Designing an antibody Fv against ribosomal protein L29

The target is 50S ribosomal protein L29 from the Microgenomates group. Its site is helical, with a hydrophobic patch bordered by basic side chains. The structures and binding effects described here are all computed, and none has been measured.

Target sequence: MATSKTKSNTSANITELNKELTKINQELQATRLDIKAGVQSNTNAHKPLKRKKAQLIYQIHQLTKQTKK

Starting Fv: VH: QVQLVQSGAEVKKPGASVKVSCKASGYTFTEDFMHWVRQAPGQGLEWMGTIWPLVGLTNYAQKFQGRVSMTRDTSTSTVYMELSSLRYEDTAVYYCARQELLSDLSSGGRLRFGEEYWGQGTLVTVSS VL: QSVLTQPASVSGSPGQSITISCTGTSSNIGDGDPVSWYQQHPGKAPKLMIYEDSERASGVSSRFSGSKSGNTASLTISGLQAEDEADYYCFSHALFDDAVFGGGTKLTVL

Predicted complex (target, then binder):
């Protein structure tokens, strides 16, 4: 069982996913502000970003469970 | 058993900052979210923000954006909430609350929330 | 609008059932965001009663039940008892996003 190398690869994967999550979180906040201000006419424009955010959180959480087990 | 132990009561002047700590035990600190919630005297509960200790990501309520900072120290299993530019209306009890995250293979690739556990609260009084 | 709407107060007699509503929008509760319910007695920290819309927290009586339909979540308390007199708050958030409390409901047992 290559636990040390697996943990290192998992940490790098979490780091990359967290970068994407941070970007999506910022885009989601910006989109919601645009909707509130009337700049974005599609009042559902935030929903795809919300779903992508949930997927990224799920992926990070699943990687954490792998290193625990 | 989950325990969240917060720092003691504080008295601050307007314009100052306060930093409240919340030390967690009894669960895997990094896997779950931590909310900060406050309650002014005679008022309802108000969500201030959430931190995910695993990655340090924060999400703040818009009302507090620019005045609140949430951080963590994974080596001591402690989260911190700092509120700056204090006003009289910031007088409140401040709570940390752990949000358990659950997933299993039958969830269809989504997380479910588990139980939420609360710290004892920290009274912050802003007065001159 | 980010505030979940609850009635300011409800009342019931011992043994009755009462329901407390929590109404959001199509962007939060109506988008499937899970709802939790908290009970708070005077001078105490909030206690979780229901999470994920309808799951009872550990140690919570089966007299408490939760449901959600459309934009509205509901907490139902059956067999009302004096100790149920408290403030009740709904709370909703998407995963790491859009968290909000309702304004609270004072339950009086008469």
């Amino acid at each position: 069982m290559a636990t040390s190398k697996t943990k290192s690869n998992t940490s790098a994967n979490i780091t990359e996913l967290n970068k994407e999550l941070t970007k999506i979180n910022q885009e989601l906040q910006a989109t919601r502000l645009d909707i509130k201000a009337g700049v974005q006419s599609n009042t559902n424009a935030h929903k795809p970003l919300k779903r992508k955010k949930a997927q990224l959180i799920y992926q990070i959480h699943q990687l954490t469970k792998q290193t625990k087990k | 058993q989950v325990q969240l132990v917060q720092s003691g009561a504080e008295v601050k002047k307007p314009g100052a900052s306060v930093k409240v700590s919340c030390k967690a035990s009894g669960y895997t600190f990094t896997e779950d979210f931590m909310h900060w919630v406050r309650q002014a005297p005679g008022q309802g509960l108000e969500w201030m923000g959430t931190i995910w200790p695993l990655v340090g990501l924060t999400n703040y309520a818009q009302k507090f954006q620019g005045r609140v900072s949430m951080t963590r120290d994974t080596s001591t299993s402690t989260v911190y909430m700092e509120l700056s530019s204090l006003r009289y209306e910031d007088t409140a009890v401040y709570y940390c609350a752990r949000q358990e995250l659950l997933s299993d293979l039958s969830s269809g690739g989504r997380l479910r929330f588990g139980e939420e556990y609360w710290g004892q609260g920290t009274l912050v009084t802003v007065s001159s | 609008q980010s505030v979940l709407t609850q009635p300011a107060s409800v009342s019931g007699s011992p043994g009755q059932s009462i329901t407390i509503s929590c109404t959001g929008t199509s962007s939060n509760i109506g988008d499937g965001d899970p709802v939790s319910w908290y009970q708070q007695h005077p001078g105490k920290a909030p206690k979780l009663m229901i999470y994920e819309d309808s799951e009872r927290a550990s140690g919570v009586s089966s007299r408490f039940s939760g449901s959600k339909s459309g934009n509205t979540a509901s907490l139902t308390i059956s067999g009302l008892q004096a100790e149920d007199e408290a403030d009740y708050y709904c709370f909703s958030h998407a995963l790491f996003d859009d968290a909000v409390f309702g304004g609270g409901t004072k339950l009086t047992v008469l």

Binder residues are marked HC (heavy chain) or LC (light chain), and unmarked residues are the target's. Numbering is sequential along each chain. Each design is built on, and compared with, the best so far, called the working design.

Design 1. In what direction, if any, would HC p.Leu101Ala/p.Leu111Tyr with LC p.Asp33Leu move predicted binding? Both HC leucines touch His61, HC Leu111 also meets Ile57 and Tyr58, and LC Asp33 pairs with Lys50. Prediction: Sharply downward. No reliable pose emerges. Losing packing and a salt bridge together may be responsible.

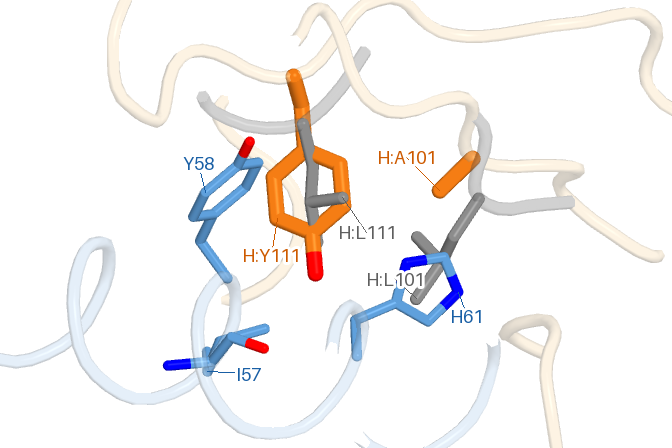
HC p.Leu101Ala/p.Leu111Tyr near Ile57, Tyr58 and His61, with old side chains gray, new ones orange and target residues blue. The close-ups each come from a single predicted structure, whose polar contacts are dashed; a bond that most other predictions lack is treated as absent in the text.

Design 2. Does HC p.Leu101His with LC p.Ala94Leu improve predicted binding, or is it a liability? HC Leu101 rests on His61, and LC Ala94 grazes Lys50. Prediction: It's a liability. HC His101 keeps the packing and adds a hydrogen bond to His61, while LC Leu94 presses against Lys50. These added contacts leave the decline unexplained.

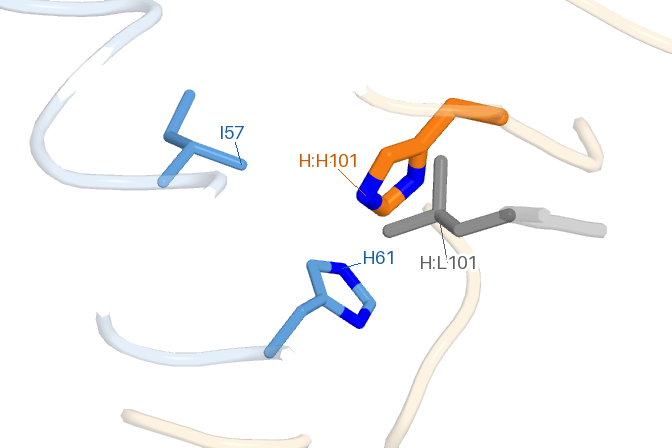
HC p.Leu101His beside Ile57 and His61.

Design 3. Does HC p.Val55Tyr/p.Arg110Tyr/p.Leu111Tyr favour binding or disfavour it? HC Val55 touches Asn18, HC Arg110 brushes Tyr58, and HC Leu111 covers Ile57, Tyr58 and His61. Prediction: Disfavours it. The pose is uncertain, and three new rings may be too much bulk.

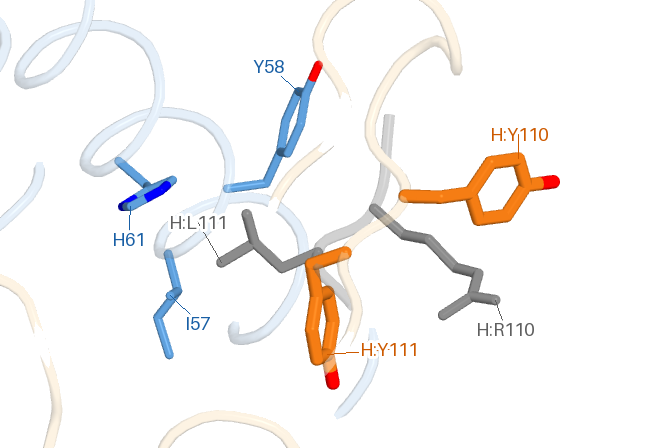
HC p.Arg110Tyr/p.Leu111Tyr near Ile57, Tyr58 and His61.

Design 4. Does the HC p.Gly109Leu variant enhance predicted binding? This CDR-H3 glycine hardly reaches Tyr58. Prediction: No, binding is about the same. Leucine also only skims the ring. Elsewhere, new links from HC Glu31 to Lys65 and the LC Ser26 backbone to Lys47 bring no evident benefit.

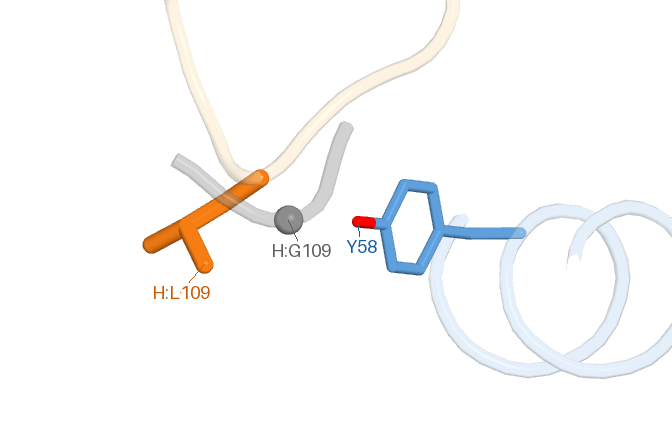
HC p.Gly109Leu near Tyr58.

Design 5. Does HC p.Val55Gln/p.Gly109Ile make the Fv a weaker binder? The original residues touch Asn18 and, faintly, Tyr58, respectively. Prediction: No, binding is essentially unchanged. HC Gln55 hydrogen-bonds to Thr15 and Asn18, while HC Ile109 stays peripheral. The new bonds may merely replace bonds to water.

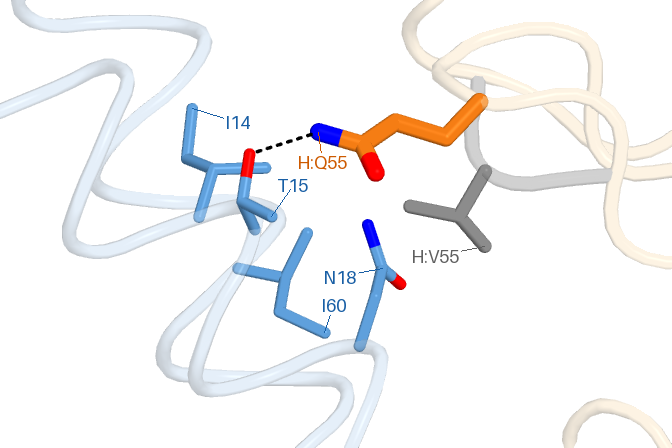
HC p.Val55Gln among Ile14, Thr15, Asn18 and Ile60.

Design 6. Could you check whether HC p.Gly109Thr, at the fringe of Tyr58, gives the target a stronger partner? Prediction: No, a roughly equivalent one. Threonine makes little contact, although the neighbouring HC Gly108 backbone gains a hydrogen bond to Tyr58.

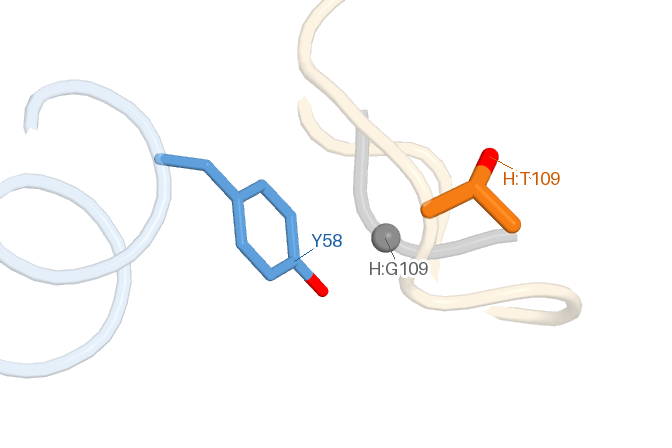
HC p.Gly109Thr near Tyr58.

Design 7. Which way would HC p.Val55Met/p.Leu111Tyr move binding? The valine lies against Asn18, and the leucine against Ile57, Tyr58 and His61. Prediction: It stays about level. HC Met55 extends to Ile14, and HC Tyr111 trades the old contacts for Ala54. This tyrosine can evidently be accommodated, so it seems unlikely to explain designs 1 and 3 by itself.

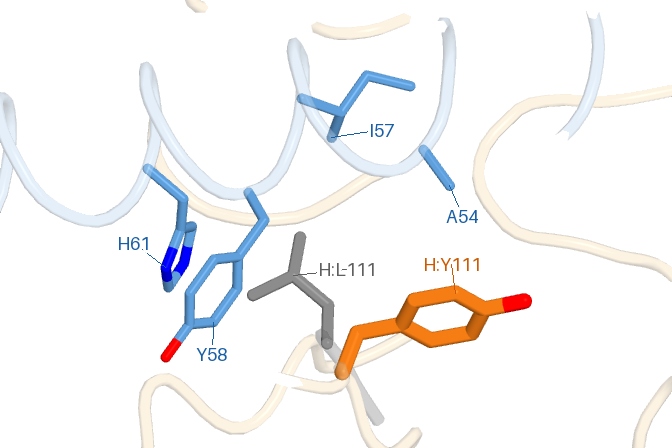
HC p.Leu111Tyr with Ala54, Ile57, Tyr58 and His61.

Design 8. Is HC p.Leu111Val with LC p.Asp31Gly an improvement or a liability? HC Leu111 spans Ile57, Tyr58 and His61, while LC Asp31 touches Lys47 and pairs with Lys50. Prediction: A liability. Valine falls short of His61, and glycine retains only a faint contact with Lys50. Since design 7 tolerates losing that His61 contact, the missing salt bridge is the likelier cause.

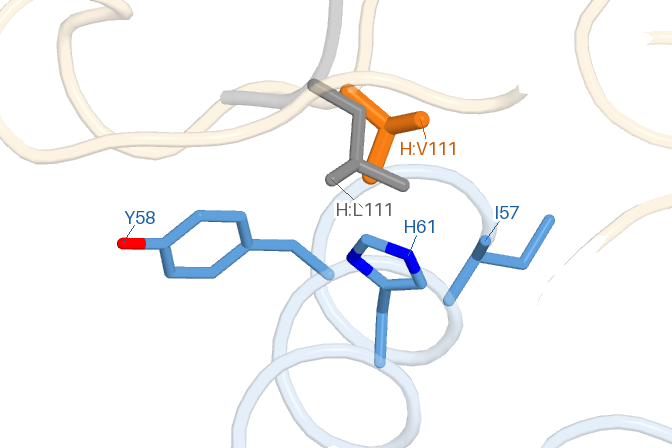
HC p.Leu111Val beside Ile57, Tyr58 and His61.

Design 9. Does HC p.Gly109Val, replacing the glycine that brushes Tyr58, favour binding or disfavour it? Prediction: Neither, it seems. Valine grazes Ala54, Gln55 and Tyr58. Hydrogen bonds to Lys36 and Lys47 appear elsewhere, while HC Leu111 leaves Ile57. HC position 109 seems too marginal for its side chain to matter.

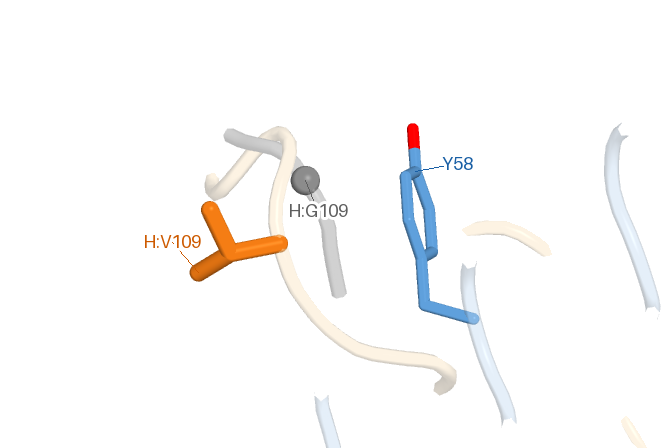
HC p.Gly109Val near Tyr58.

Design 10. Does HC p.Val55Thr with LC p.Asp97Lys enhance predicted binding? HC Val55 meets Asn18, and LC Asp97 forms salt bridges with Arg32 and Lys53. Prediction: No, it greatly reduces binding. No dependable pose is found. Repulsion between the new lysine and those basic residues is plausible, though untested alone.

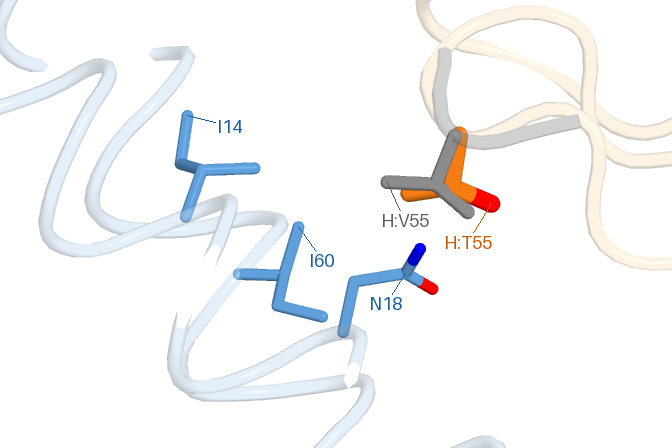
HC p.Val55Thr near Ile14, Asn18 and Ile60, with the variant overlaid on the earlier pose.

Design 11. Does HC p.Asp104Glu/p.Glu116Met with LC p.Pro34Gly weaken binding? None of the three original residues consistently touches the target. Prediction: No, it strengthens binding, and this becomes the working design. Of the new residues, only HC Glu104 even grazes the target, at Tyr58. However, HC Asn59 now hydrogen-bonds to Asn25, HC Leu105 meets Tyr58, and HC Leu111 gains Ala54 while losing His61. LC Leu95 leaves Ile57, and LC Phe96 loses its backbone bond to Lys53. The benefit may come from resettled loops, with no single mutation identifiable as its source.

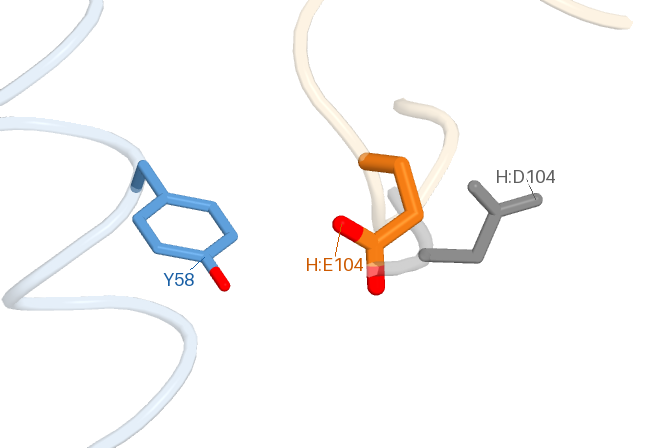
HC p.Asp104Glu near Tyr58, with the old binder overlaid on the new pose.

Design 12. Would HC p.Trp52Phe give the target a stronger partner? This CDR-H2 tryptophan sits on Leu21, Ile57 and Ile60. Prediction: No, a weaker one. Phenylalanine holds no lasting contact, and the pose shifts. The larger indole ring is probably needed to span this hydrophobic patch.

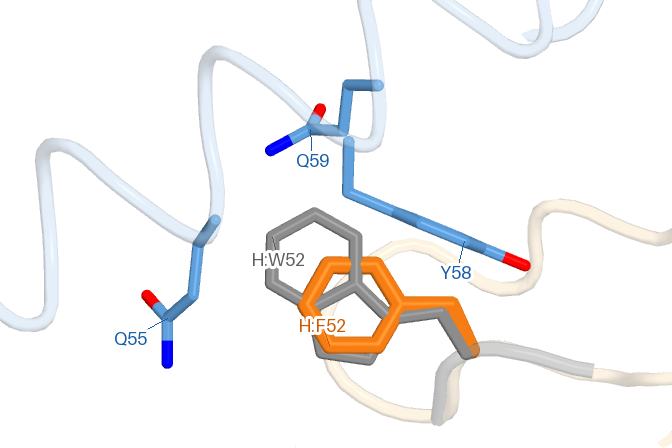
HC p.Trp52Phe with Gln55, Tyr58 and Gln59, the old binder overlaid on the new pose.

Design 13. Where would HC p.Glu31Val with LC p.Leu95Arg move binding? HC Glu31 now rests on His61, while LC Leu95 touches His46 and Lys50, with a backbone bond to the latter. Prediction: It stays roughly put. Valine keeps His61, and arginine keeps His46 and the backbone bond. LC Asp31 gains a hydrogen bond to His46 as HC Leu105 leaves Tyr58, so small gains and losses may cancel.

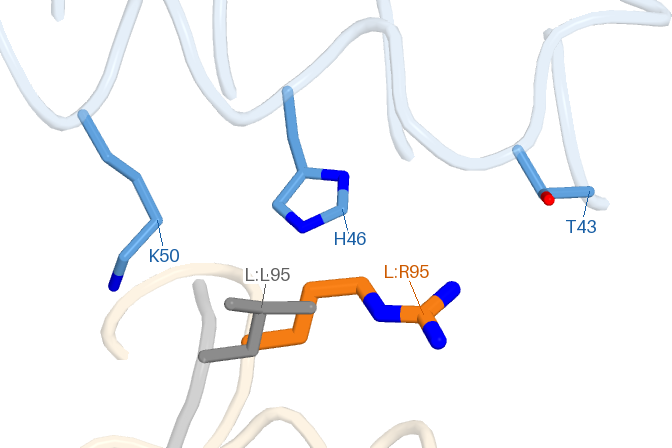
LC p.Leu95Arg near Thr43, His46 and Lys50.

Design 14. Does HC p.Glu31Arg with LC p.Leu95Asp improve binding, or is it a liability? The glutamate contacts His61, and the leucine His46 and Lys50. Prediction: It improves binding, and both mutations enter the working design. HC Arg31 adds a hydrogen bond to His61, and LC Asp95 pairs with Arg32. The HC Gly108 backbone also bonds to Arg51. Either mutation could account for the gain.

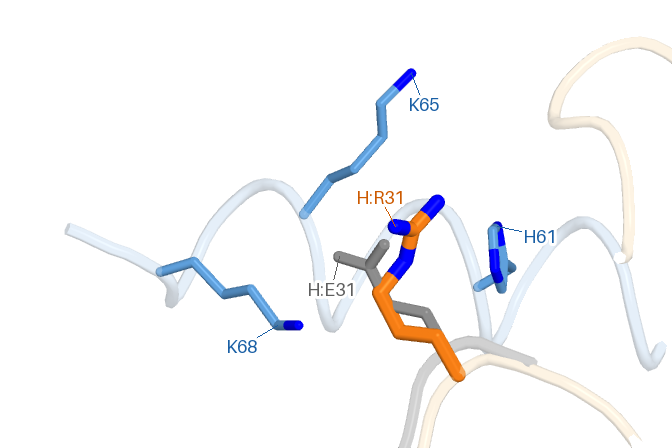
HC p.Glu31Arg near His61, Lys65 and Lys68.

Design 15. Does HC p.Leu54Asn with LC p.Asp95Leu favour binding or disfavour it? HC Leu54 lies against Thr64, and LC Asp95 pairs with Arg32. Prediction: Disfavours it. HC Asn54 hydrogen-bonds to Thr64, LC Leu95 only skims Lys53, and the bond to Arg51 disappears. Lost packing or the lost salt bridge could be responsible.

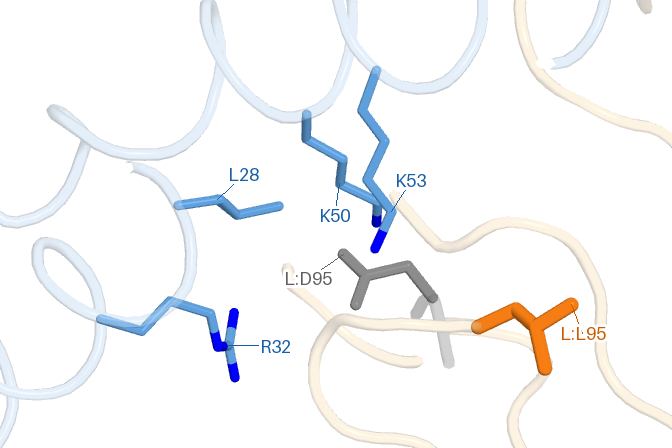
LC p.Asp95Leu with Leu28, Arg32, Lys50 and Lys53.

Design 16. Does LC p.Asp95Leu alone, replacing that partner of Arg32, enhance predicted binding? Prediction: Yes, it enhances binding and is kept. Leucine nestles against Lys50, Lys53 and Ala54, with a backbone bond to Lys53. This packing apparently outweighs the salt bridges that LC Asp95 and LC Asp98 lose with Arg32. The comparison implicates HC p.Leu54Asn in design 15's decline and, with LC Leu95 restored, credits HC p.Glu31Arg for the advance over design 11.

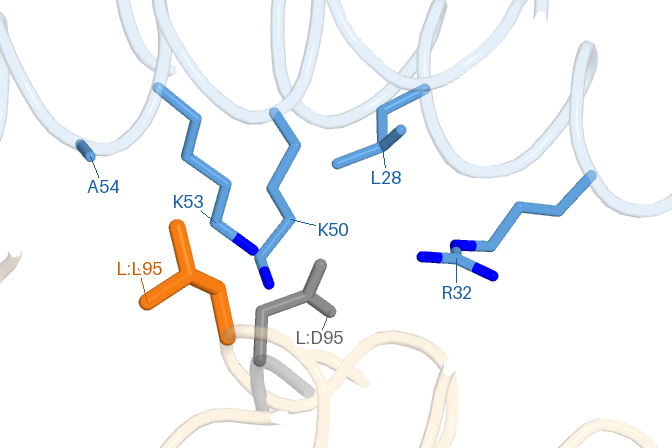
LC p.Asp95Leu among Leu28, Arg32, Lys50, Lys53 and Ala54.

Design 16 is the best overall, with a confidently modelled interface and far better predicted binding than the start. It carries HC p.Glu31Arg/p.Asp104Glu/p.Glu116Met and LC p.Pro34Gly.

Final Fv: VH: QVQLVQSGAEVKKPGASVKVSCKASGYTFTRDFMHWVRQAPGQGLEWMGTIWPLVGLTNYAQKFQGRVSMTRDTSTSTVYMELSSLRYEDTAVYYCARQELLSELSSGGRLRFGEMYWGQGTLVTVSS VL: QSVLTQPASVSGSPGQSITISCTGTSSNIGDGDGVSWYQQHPGKAPKLMIYEDSERASGVSSRFSGSKSGNTASLTISGLQAEDEADYYCFSHALFDDAVFGGGTKLTVL

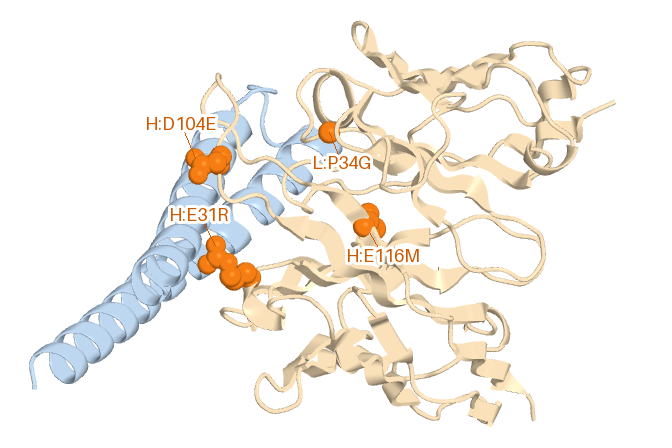
The final complex, with the target pale blue, the binder pale orange and side chains that differ from the start as orange spheres.

For this target, the predictions favour a hydrophobic centre: tryptophan at HC 52 over Leu21, Ile57 and Ile60, leucine at HC 54 against Ile60 and Thr64, and leucine at LC 95 along Ala54 and the neighbouring lysines. Leucines at HC 101 and HC 111 cover His61 and Tyr58, respectively. At the edge, they favour arginine at HC 31, whose long side chain hydrogen-bonds to His61 and Thr64. Aspartates at LC 31, 33 and 97 suit the basic border around Lys50 and Lys53, though that evidence comes from combined mutations. HC 109 offers little to gain. The changes to avoid are shrinking HC Trp52, making HC Leu54 polar and, less certainly, removing or reversing those LC charges.